The target is a LysM domain-containing protein from Acidihalobacter.

Target sequence, possibly a single domain: MLAALKRALPSTYTVVKGNTLWAISGKKKIYGNPYEWPLIYKANASKIHSPDLIFPGQIFTINRSMTRIQIDAAIYHAKHRGAWTLTQPTGSDLKYLHESASQFMQGK

Starting nanobody, numbered sequentially like the target: QVQLQESGGGLVQPGGSLRLSCAASGFTLGDSYMSWVRQAPGEGREWVSVIDSKSGTAYYVDSVKGRFTIARDNVKNTLYLLMDSLKSDDTAVYYCAKIEPIGPGIADFYWGQGTQVTVSS

Predicted complex (target, then binder):
């Protein structure tokens, strides 16, 4: 069951024109939840300078091995991130990327 | 109407240098976000650098920091990438791109045809 499900779900996603991390995360074959977009951001941090700016033709890894705390951290970050900046990550983006999910969620 | 024409690619040895140019027409480069993006064979596209041409503020992917410099000449409507200390991992087609923000987290992209950079001994 689990092995068959993993083979049915894509492990990568190729960005196309008009995509956002939010919309990609919302796709049923990805996560089915737009609020989980920070999981894509963190898994591809070497390829993404700002989560508001992704490029058509990029190939992202889709993490399928998240723990519950990692999912919670992603959703928390998505809901509390704030304003769109296009070319620069926010201070909270950098904190989310650089801390473990446990560290990020302390006191939250 | 937006057109981007890259040039300046070629074959160089490791440690060498190249200057890529991107001649822009159909828009004012000085009002735009511009980027260099590269693609190695069999791989996805990788952003290299982004510049806000109005302010001149620039960002680089970590793998090229200290080696590459993005620059623009708003009078000539031309974008440059100065590449120093080239490594074999820099071998790719390099594309010039205009980034047009159209909403929160959403941009349109206009691309040139690309110029090949090959770093081999």
């Amino acid at each position: 069951m689990l092995a068959a499900l993993k083979r049915a779900l894509p492990s990568t996603y190729t960005v196309v024109k008009g995509n956002t991390l939010w919309a990609i995360s919302g796709k049923k074959k990805i996560y089915g939840n737009p609020y989980e977009w920070p999981l894509i951001y963190k898994a591809n941090a070497s390829k993404i300078h700002s989560p508001d700016l992704i490029f058509p033709g990029q190939i992202f890894t889709i993490n399928r091995s998240m723990t519950r705390i990692q999912i919670d951290a992603a959703i928390y970050h998505a809901k509390h991130r704030g304003a769109w900046t296009l070319t620069q990550p926010t201070g909270s983006d950098l904190k989310y990327l650089h801390e473990s999910a446990s560290q990020f969620m302390q006191g939250k | 109407q937006v057109q981007l024409q890259e040039s300046g690619g070629g074959l160089v040895q490791p440690g060498g240098s190249l200057r890529l140019s991107c001649a822009a027409s159909g828009f004012t480069l000085g009002d735009s976000y511009m980027s260099w993006v590269r693609q190695a064979p069999g791989e996805g596209r990788e952003w290299v650098s982004v510049i806000d041409s109005k302010s001149g503020t620039a960002y680089y992917v970590d793998s090229v920091k200290g080696r590459f410099t993005i620059a623009r000449d708003n009078v000539k409507n031309t974008l440059y990438l100065l590449m120093d200390s080239l490594k074999s991992d820099d071998t790719a087609v390099y594309y010039c791109a205009k980034i047009e923000p159209i909403g929160p987290g959403i941009a349109d992209f206009y691309w040139g045809q690309g110029t090949q950079v090959t770093v081999s001994s």

All structures and binding outcomes here are computed predictions, not laboratory measurements.

Problem: In the binder's CDR3 loop, I106 touches target T20, while F109 lies against target L53, F55 and P56. What does I106L/F109W do?

Solution: The pair is predicted to impair binding. L106 adds target G18, but W109 loses P56, and binder W111 takes over from S35 and I99 in touching target F55. The larger ring may disturb the packing, although this round cannot separate the two replacements. The starting design remains the incumbent, the best so far.

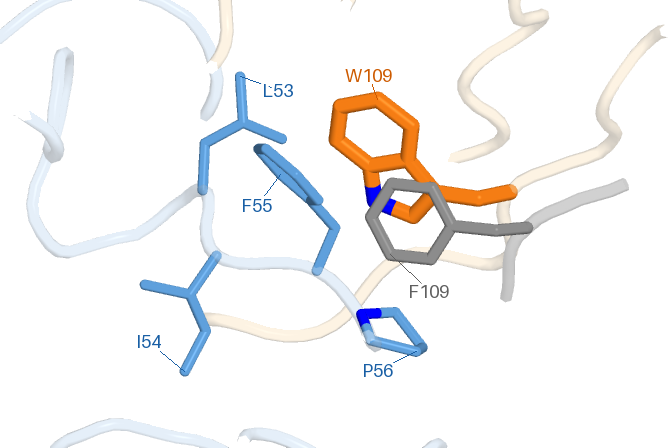
F109W beside target L53, I54, F55 and P56, with the old side chain gray, the new one orange and target residues blue. Each close-up shows one of several predicted models, with close polar atoms joined by dashes; the text goes by what most predictions agree on, which may be fewer bonds.

Problem: Binder P104 rests on target W84, and binder F109 on target L53, F55 and P56. How does P104M/F109Y fare?

Solution: Predicted affinity falls sharply, and the binder cannot be placed reliably on the target. Removing proline may loosen CDR3, or the tyrosine hydroxyl may suit the nonpolar patch poorly. Neither replacement is kept.

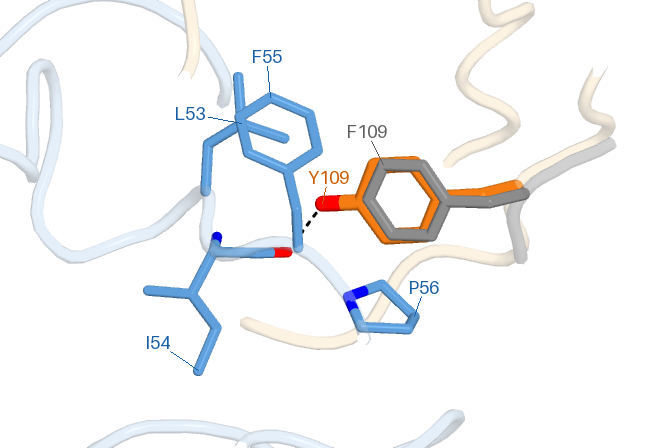
F109Y with target L53, I54, F55 and P56.

Problem: Binder I106 meets target T20. What follows from I106N, which puts an amide in place of a hydrocarbon side chain?

Solution: Predicted affinity rises, and this design becomes the incumbent. N106 still touches T20, so the contacts alone do not explain the gain. A polar group may simply be more comfortable beside threonine and any surrounding water.

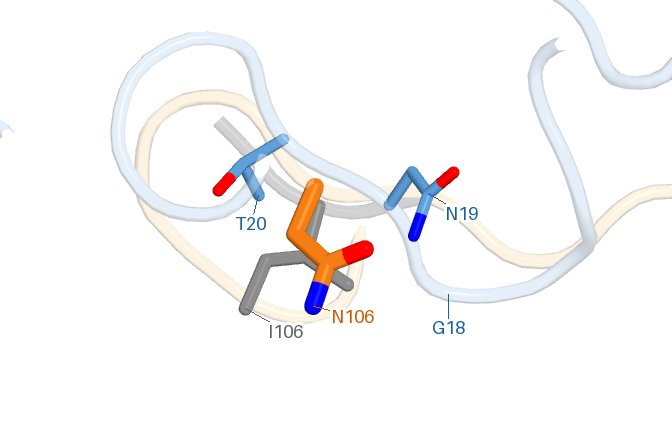
I106N near target G18, N19 and T20.

Problem: Binder I99, in CDR3, sits against target L53 and F55. What does the same exchange, I99N, do here?

Solution: It gives a far poorer predicted binder, with no dependable bound arrangement, and I99 stays. Its partners are hydrophobic, so an amide probably gives up water without finding hydrogen bonds in return.

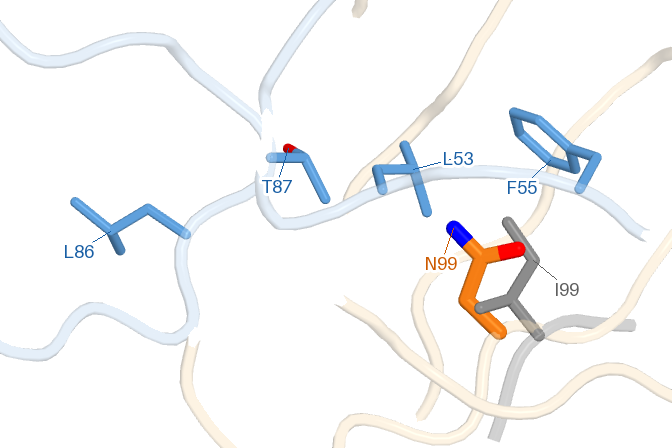
I99N among target L53, F55, L86 and T87.

Problem: In CDR2, binder Y59 touches target H49, T87 and Q88, and forms a hydrogen bond with Q88. What is the effect of Y59T?

Solution: Predicted affinity is lower, and the incumbent stands. T59 retains only the contact with H49. Losing the hydrogen bond to Q88 is a plausible cause: threonine also has a hydroxyl, but a hydroxyl must be suitably placed to bond.

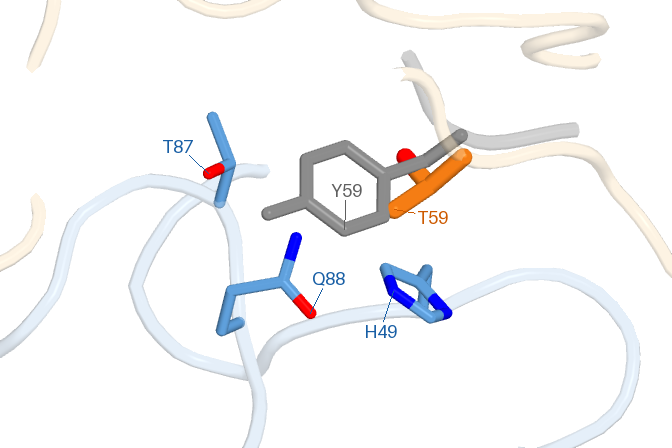
Y59T with target H49, T87 and Q88.

Problem: Binder I102, in CDR3, has no consistent contact with the target. How does adding a positive charge through I102K turn out?

Solution: Predicted affinity is essentially unchanged. K102 finds no lasting partner either, which suggests that this side chain has little part in the interface. The incumbent keeps I102.

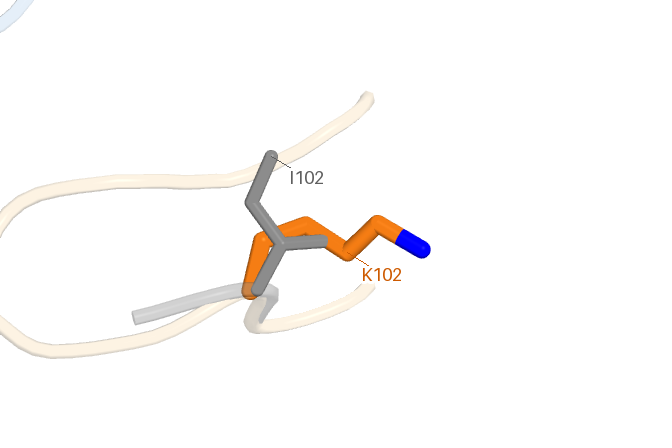
I102K, with no target residue near enough to draw.

Problem: Binder F109 contacts target L53, F55 and P56. What happens when F109Y is made alone?

Solution: It is predicted to impair binding severely, leaving no trustworthy model of the complex, and F109 is retained. Tyrosine differs only by a hydroxyl, so the site probably lacks either room or a polar partner for it. This replacement could by itself account for the result of P104M/F109Y, leaving the effect of P104M unknown.

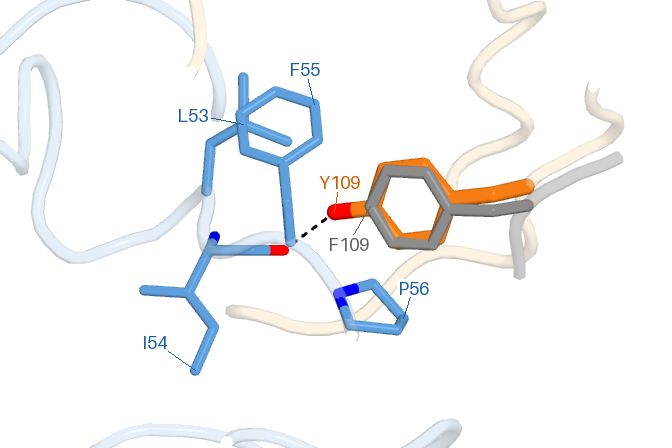
The single replacement F109Y beside target L53, I54, F55 and P56.

Problem: Binder G105, in CDR3, only grazes target N19, T20, W22 and D52. What comes of G105R?

Solution: Predicted affinity stays about level, and the replacement is not adopted. R105 forms a salt bridge with target D52 and leans on target W84, while binder D108 pairs with target K17. However, R105 also approaches the like charge of target R81, and binder Y33 loses target L86. The gains and costs may cancel.

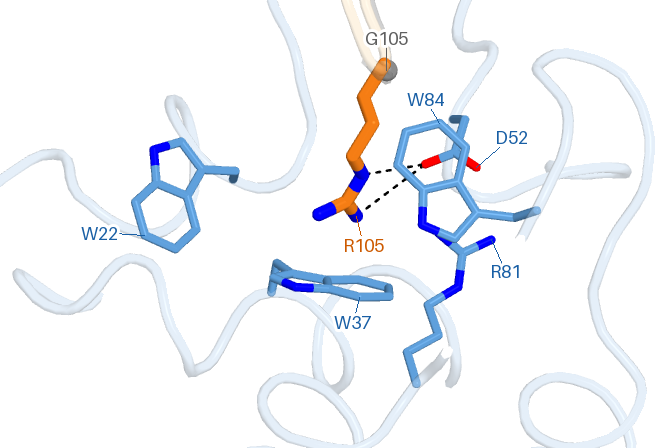
G105R amid target W22, W37, D52, R81 and W84.

Problem: The same binder glycine, brushing target N19, T20, W22 and D52, now gains a small polar side chain. What does G105S do?

Solution: There is no clear change in predicted affinity, so G105 remains. S105 touches target D52 and hydrogen-bonds to it. That bond may be worth little more than the bonds to water it displaces.

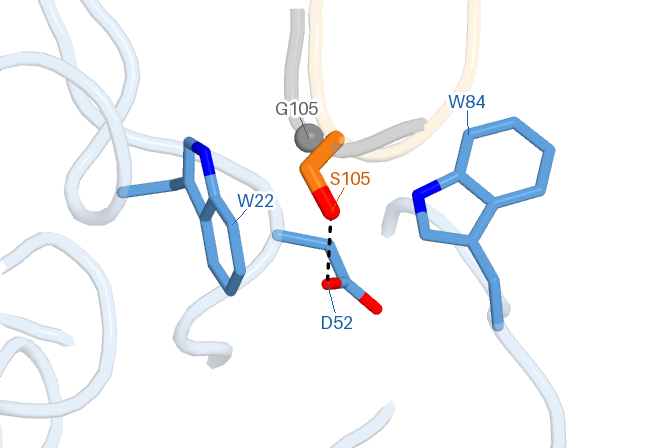
G105S with target W22, D52 and W84.

Problem: In CDR1, binder S35 lies against target F55. How does the design respond to S35K?

Solution: Predicted affinity falls steeply, and the binder's position on the target becomes uncertain. A long, charged lysine probably cannot fit where a small residue meets an aromatic ring. The replacement is discarded.

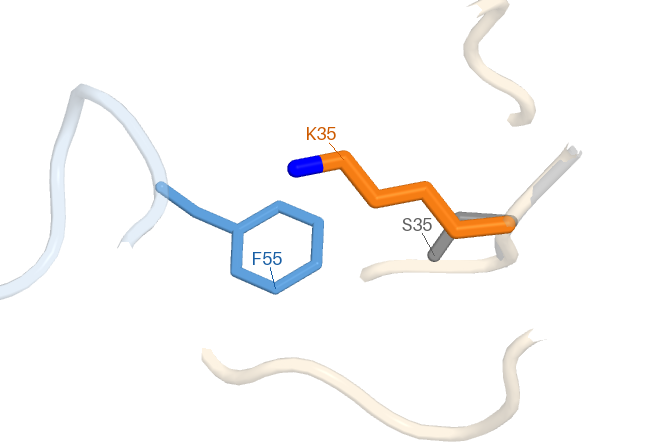
S35K beside target F55, with the variant laid onto the earlier design's pose.

Problem: Binder Y33, also in CDR1, covers target L86 and T87. What results from Y33D, trading its ring for a short acidic group?

Solution: This is a better predicted binder, and the incumbent now carries Y33D/I106N. D33 touches only T87. Elsewhere, binder D52 gains a hydrogen bond to target T87, binder D108 a salt bridge to target K17, and binder W47 a contact with target K47, while binder I99 loses target F55. Removing the ring may let the binder settle into a position that favors these polar interactions.

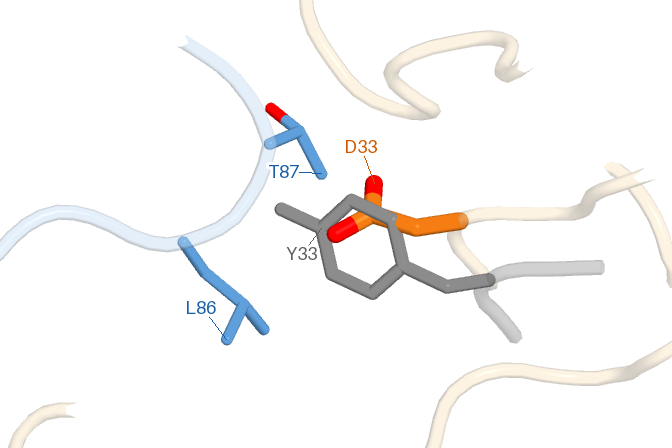
Y33D next to target L86 and T87.

Problem: Binder S35 touches target F55, while binder Y59 now contacts target H49 and Q88, hydrogen-bonding to the latter. Where does S35T/Y59S lead?

Solution: The pair is predicted to improve binding, and both replacements join the incumbent. T35 stays on F55, and S59 hydrogen-bonds to both H49 and Q88, although binder W47 loses its packing and hydrogen bond with target K47. Threonine's extra methyl may suit F55, and S59 keeps the Q88 bond that T59 lacked. Since they arrive together, neither can take sole credit.

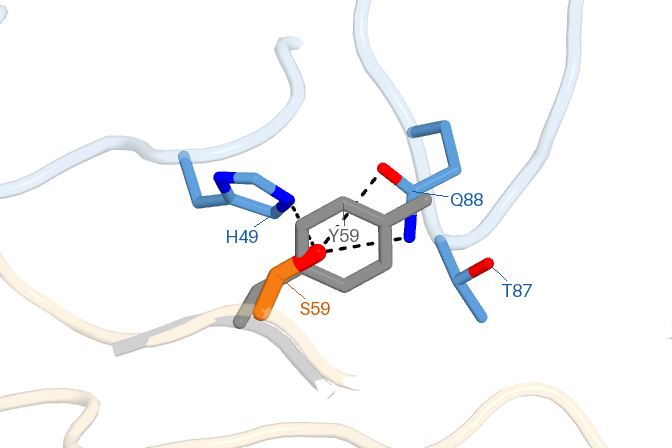
Y59S with target H49, T87 and Q88.

Problem: Binder P101, in CDR3, rests on target L86 in the incumbent. What does P101E bring?

Solution: Predicted affinity is lower, so proline stays. E101 reaches target W84 as well as L86, but neither offers a positive charge to balance it. A carboxylate in these largely nonpolar surroundings, or a more flexible loop, may outweigh the added contact.

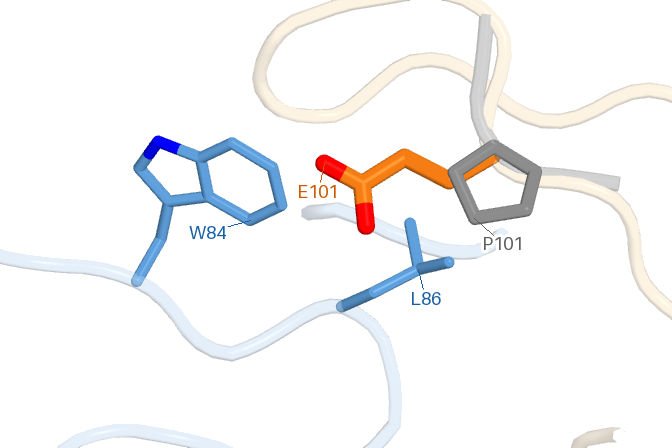
P101E beside target W84 and L86.

Problem: Binder N106 contacts target T20. How does N106L compare?

Solution: The variant is a poorer predicted binder, and N106 is kept. L106 touches target G18 in addition to T20. Asparagine has now outperformed both isoleucine and leucine, suggesting that polarity matters more here than extra packing.

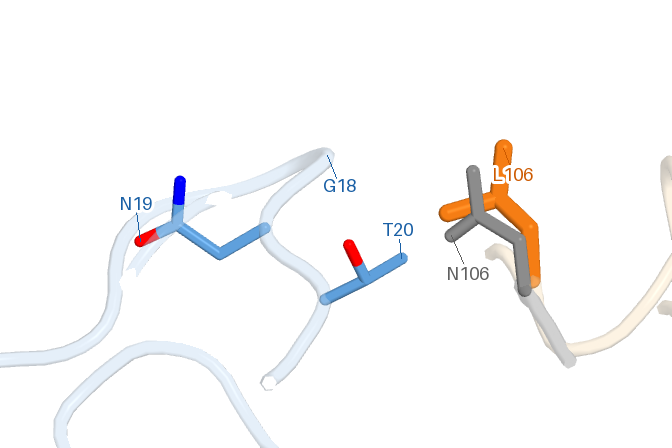
N106L near target G18, N19 and T20.

Problem: Binder A107, in CDR3, touches target L86. What is the outcome of A107F?

Solution: Predicted affinity is much lower, and the incumbent holds. F107 spreads across target D52, L53, T85, L86 and T87, and the backbones of binder G103 and G105 hydrogen-bond to target T85. Meanwhile, binder V50 loses its contact with target T87, binder D52 its hydrogen bond to that residue, and binder P101 its contact with target L86. The ring probably wedges apart interactions worth more than those it creates.

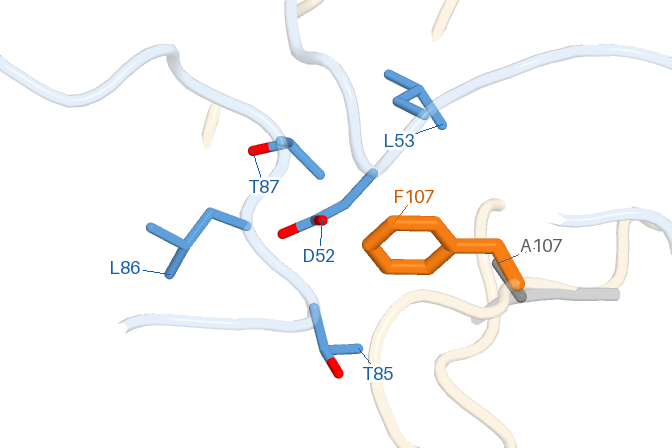
A107F among target D52, L53, T85, L86 and T87.

Problem: In CDR2, binder V50 sits against target T87. What does V50T do by swapping a methyl for a hydroxyl?

Solution: Predicted affinity is about the same, and V50 stays. T50 preserves the T87 contact, probably because the two side chains have nearly the same shape.

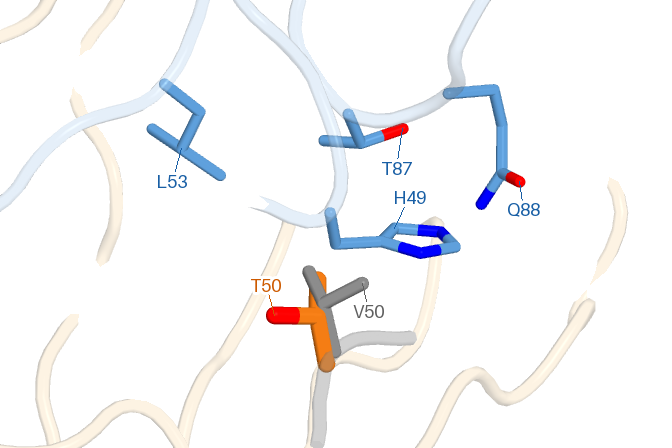
V50T with target H49, L53, T87 and Q88.

The best design overall carries Y33D/S35T/Y59S/I106N. Its predicted affinity is far higher than that of the start, and its interface is modelled with confidence.

Final sequence: QVQLQESGGGLVQPGGSLRLSCAASGFTLGDSDMTWVRQAPGEGREWVSVIDSKSGTASYVDSVKGRFTIARDNVKNTLYLLMDSLKSDDTAVYYCAKIEPIGPGNADFYWGQGTQVTVSS

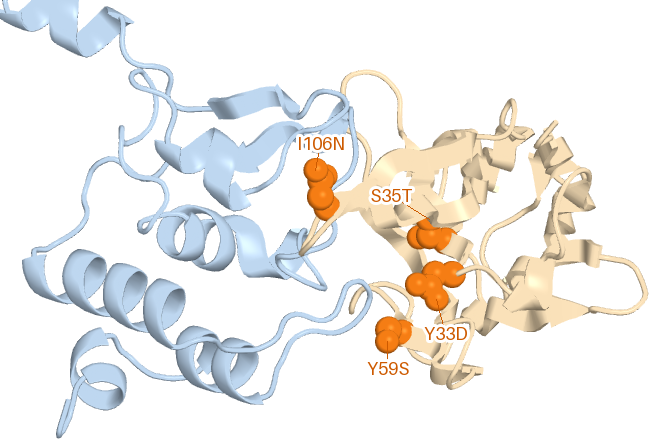
The whole final complex, with the target pale blue, the binder pale orange and side chains that differ from the start as orange spheres.

The predictions favor a binder that covers target L53, F55 and P56 with closely fitting nonpolar side chains, especially phenylalanine at binder position 109 and isoleucine at 99, with a small, uncharged residue at 35. Framework V37, W47 and W111 also surround target F55, and binder R45 makes a backbone hydrogen bond with target G57, though no round tests these positions. Against target L86, the preferred binder residues are the compact P101 and A107.

Around this core, the predictions favor short polar side chains: binder D33 by target T87, binder N106 by target T20, and binder S59, introduced together with T35, bonding to target H49 and Q88. Binder D52 and D108 add links to target T87 and K17, respectively. The replacements tried at binder positions 50, 102 and 105 make little difference.

The predictions argue against tyrosine at binder position 109, a polar residue at 99, a long charged one at 35 or 101, bulk at 107, a hydrophobic residue at 106, and losing the bond from 59 to target Q88. On this target, extra contacts alone do not raise predicted affinity; a side chain's size and polarity appear to matter more.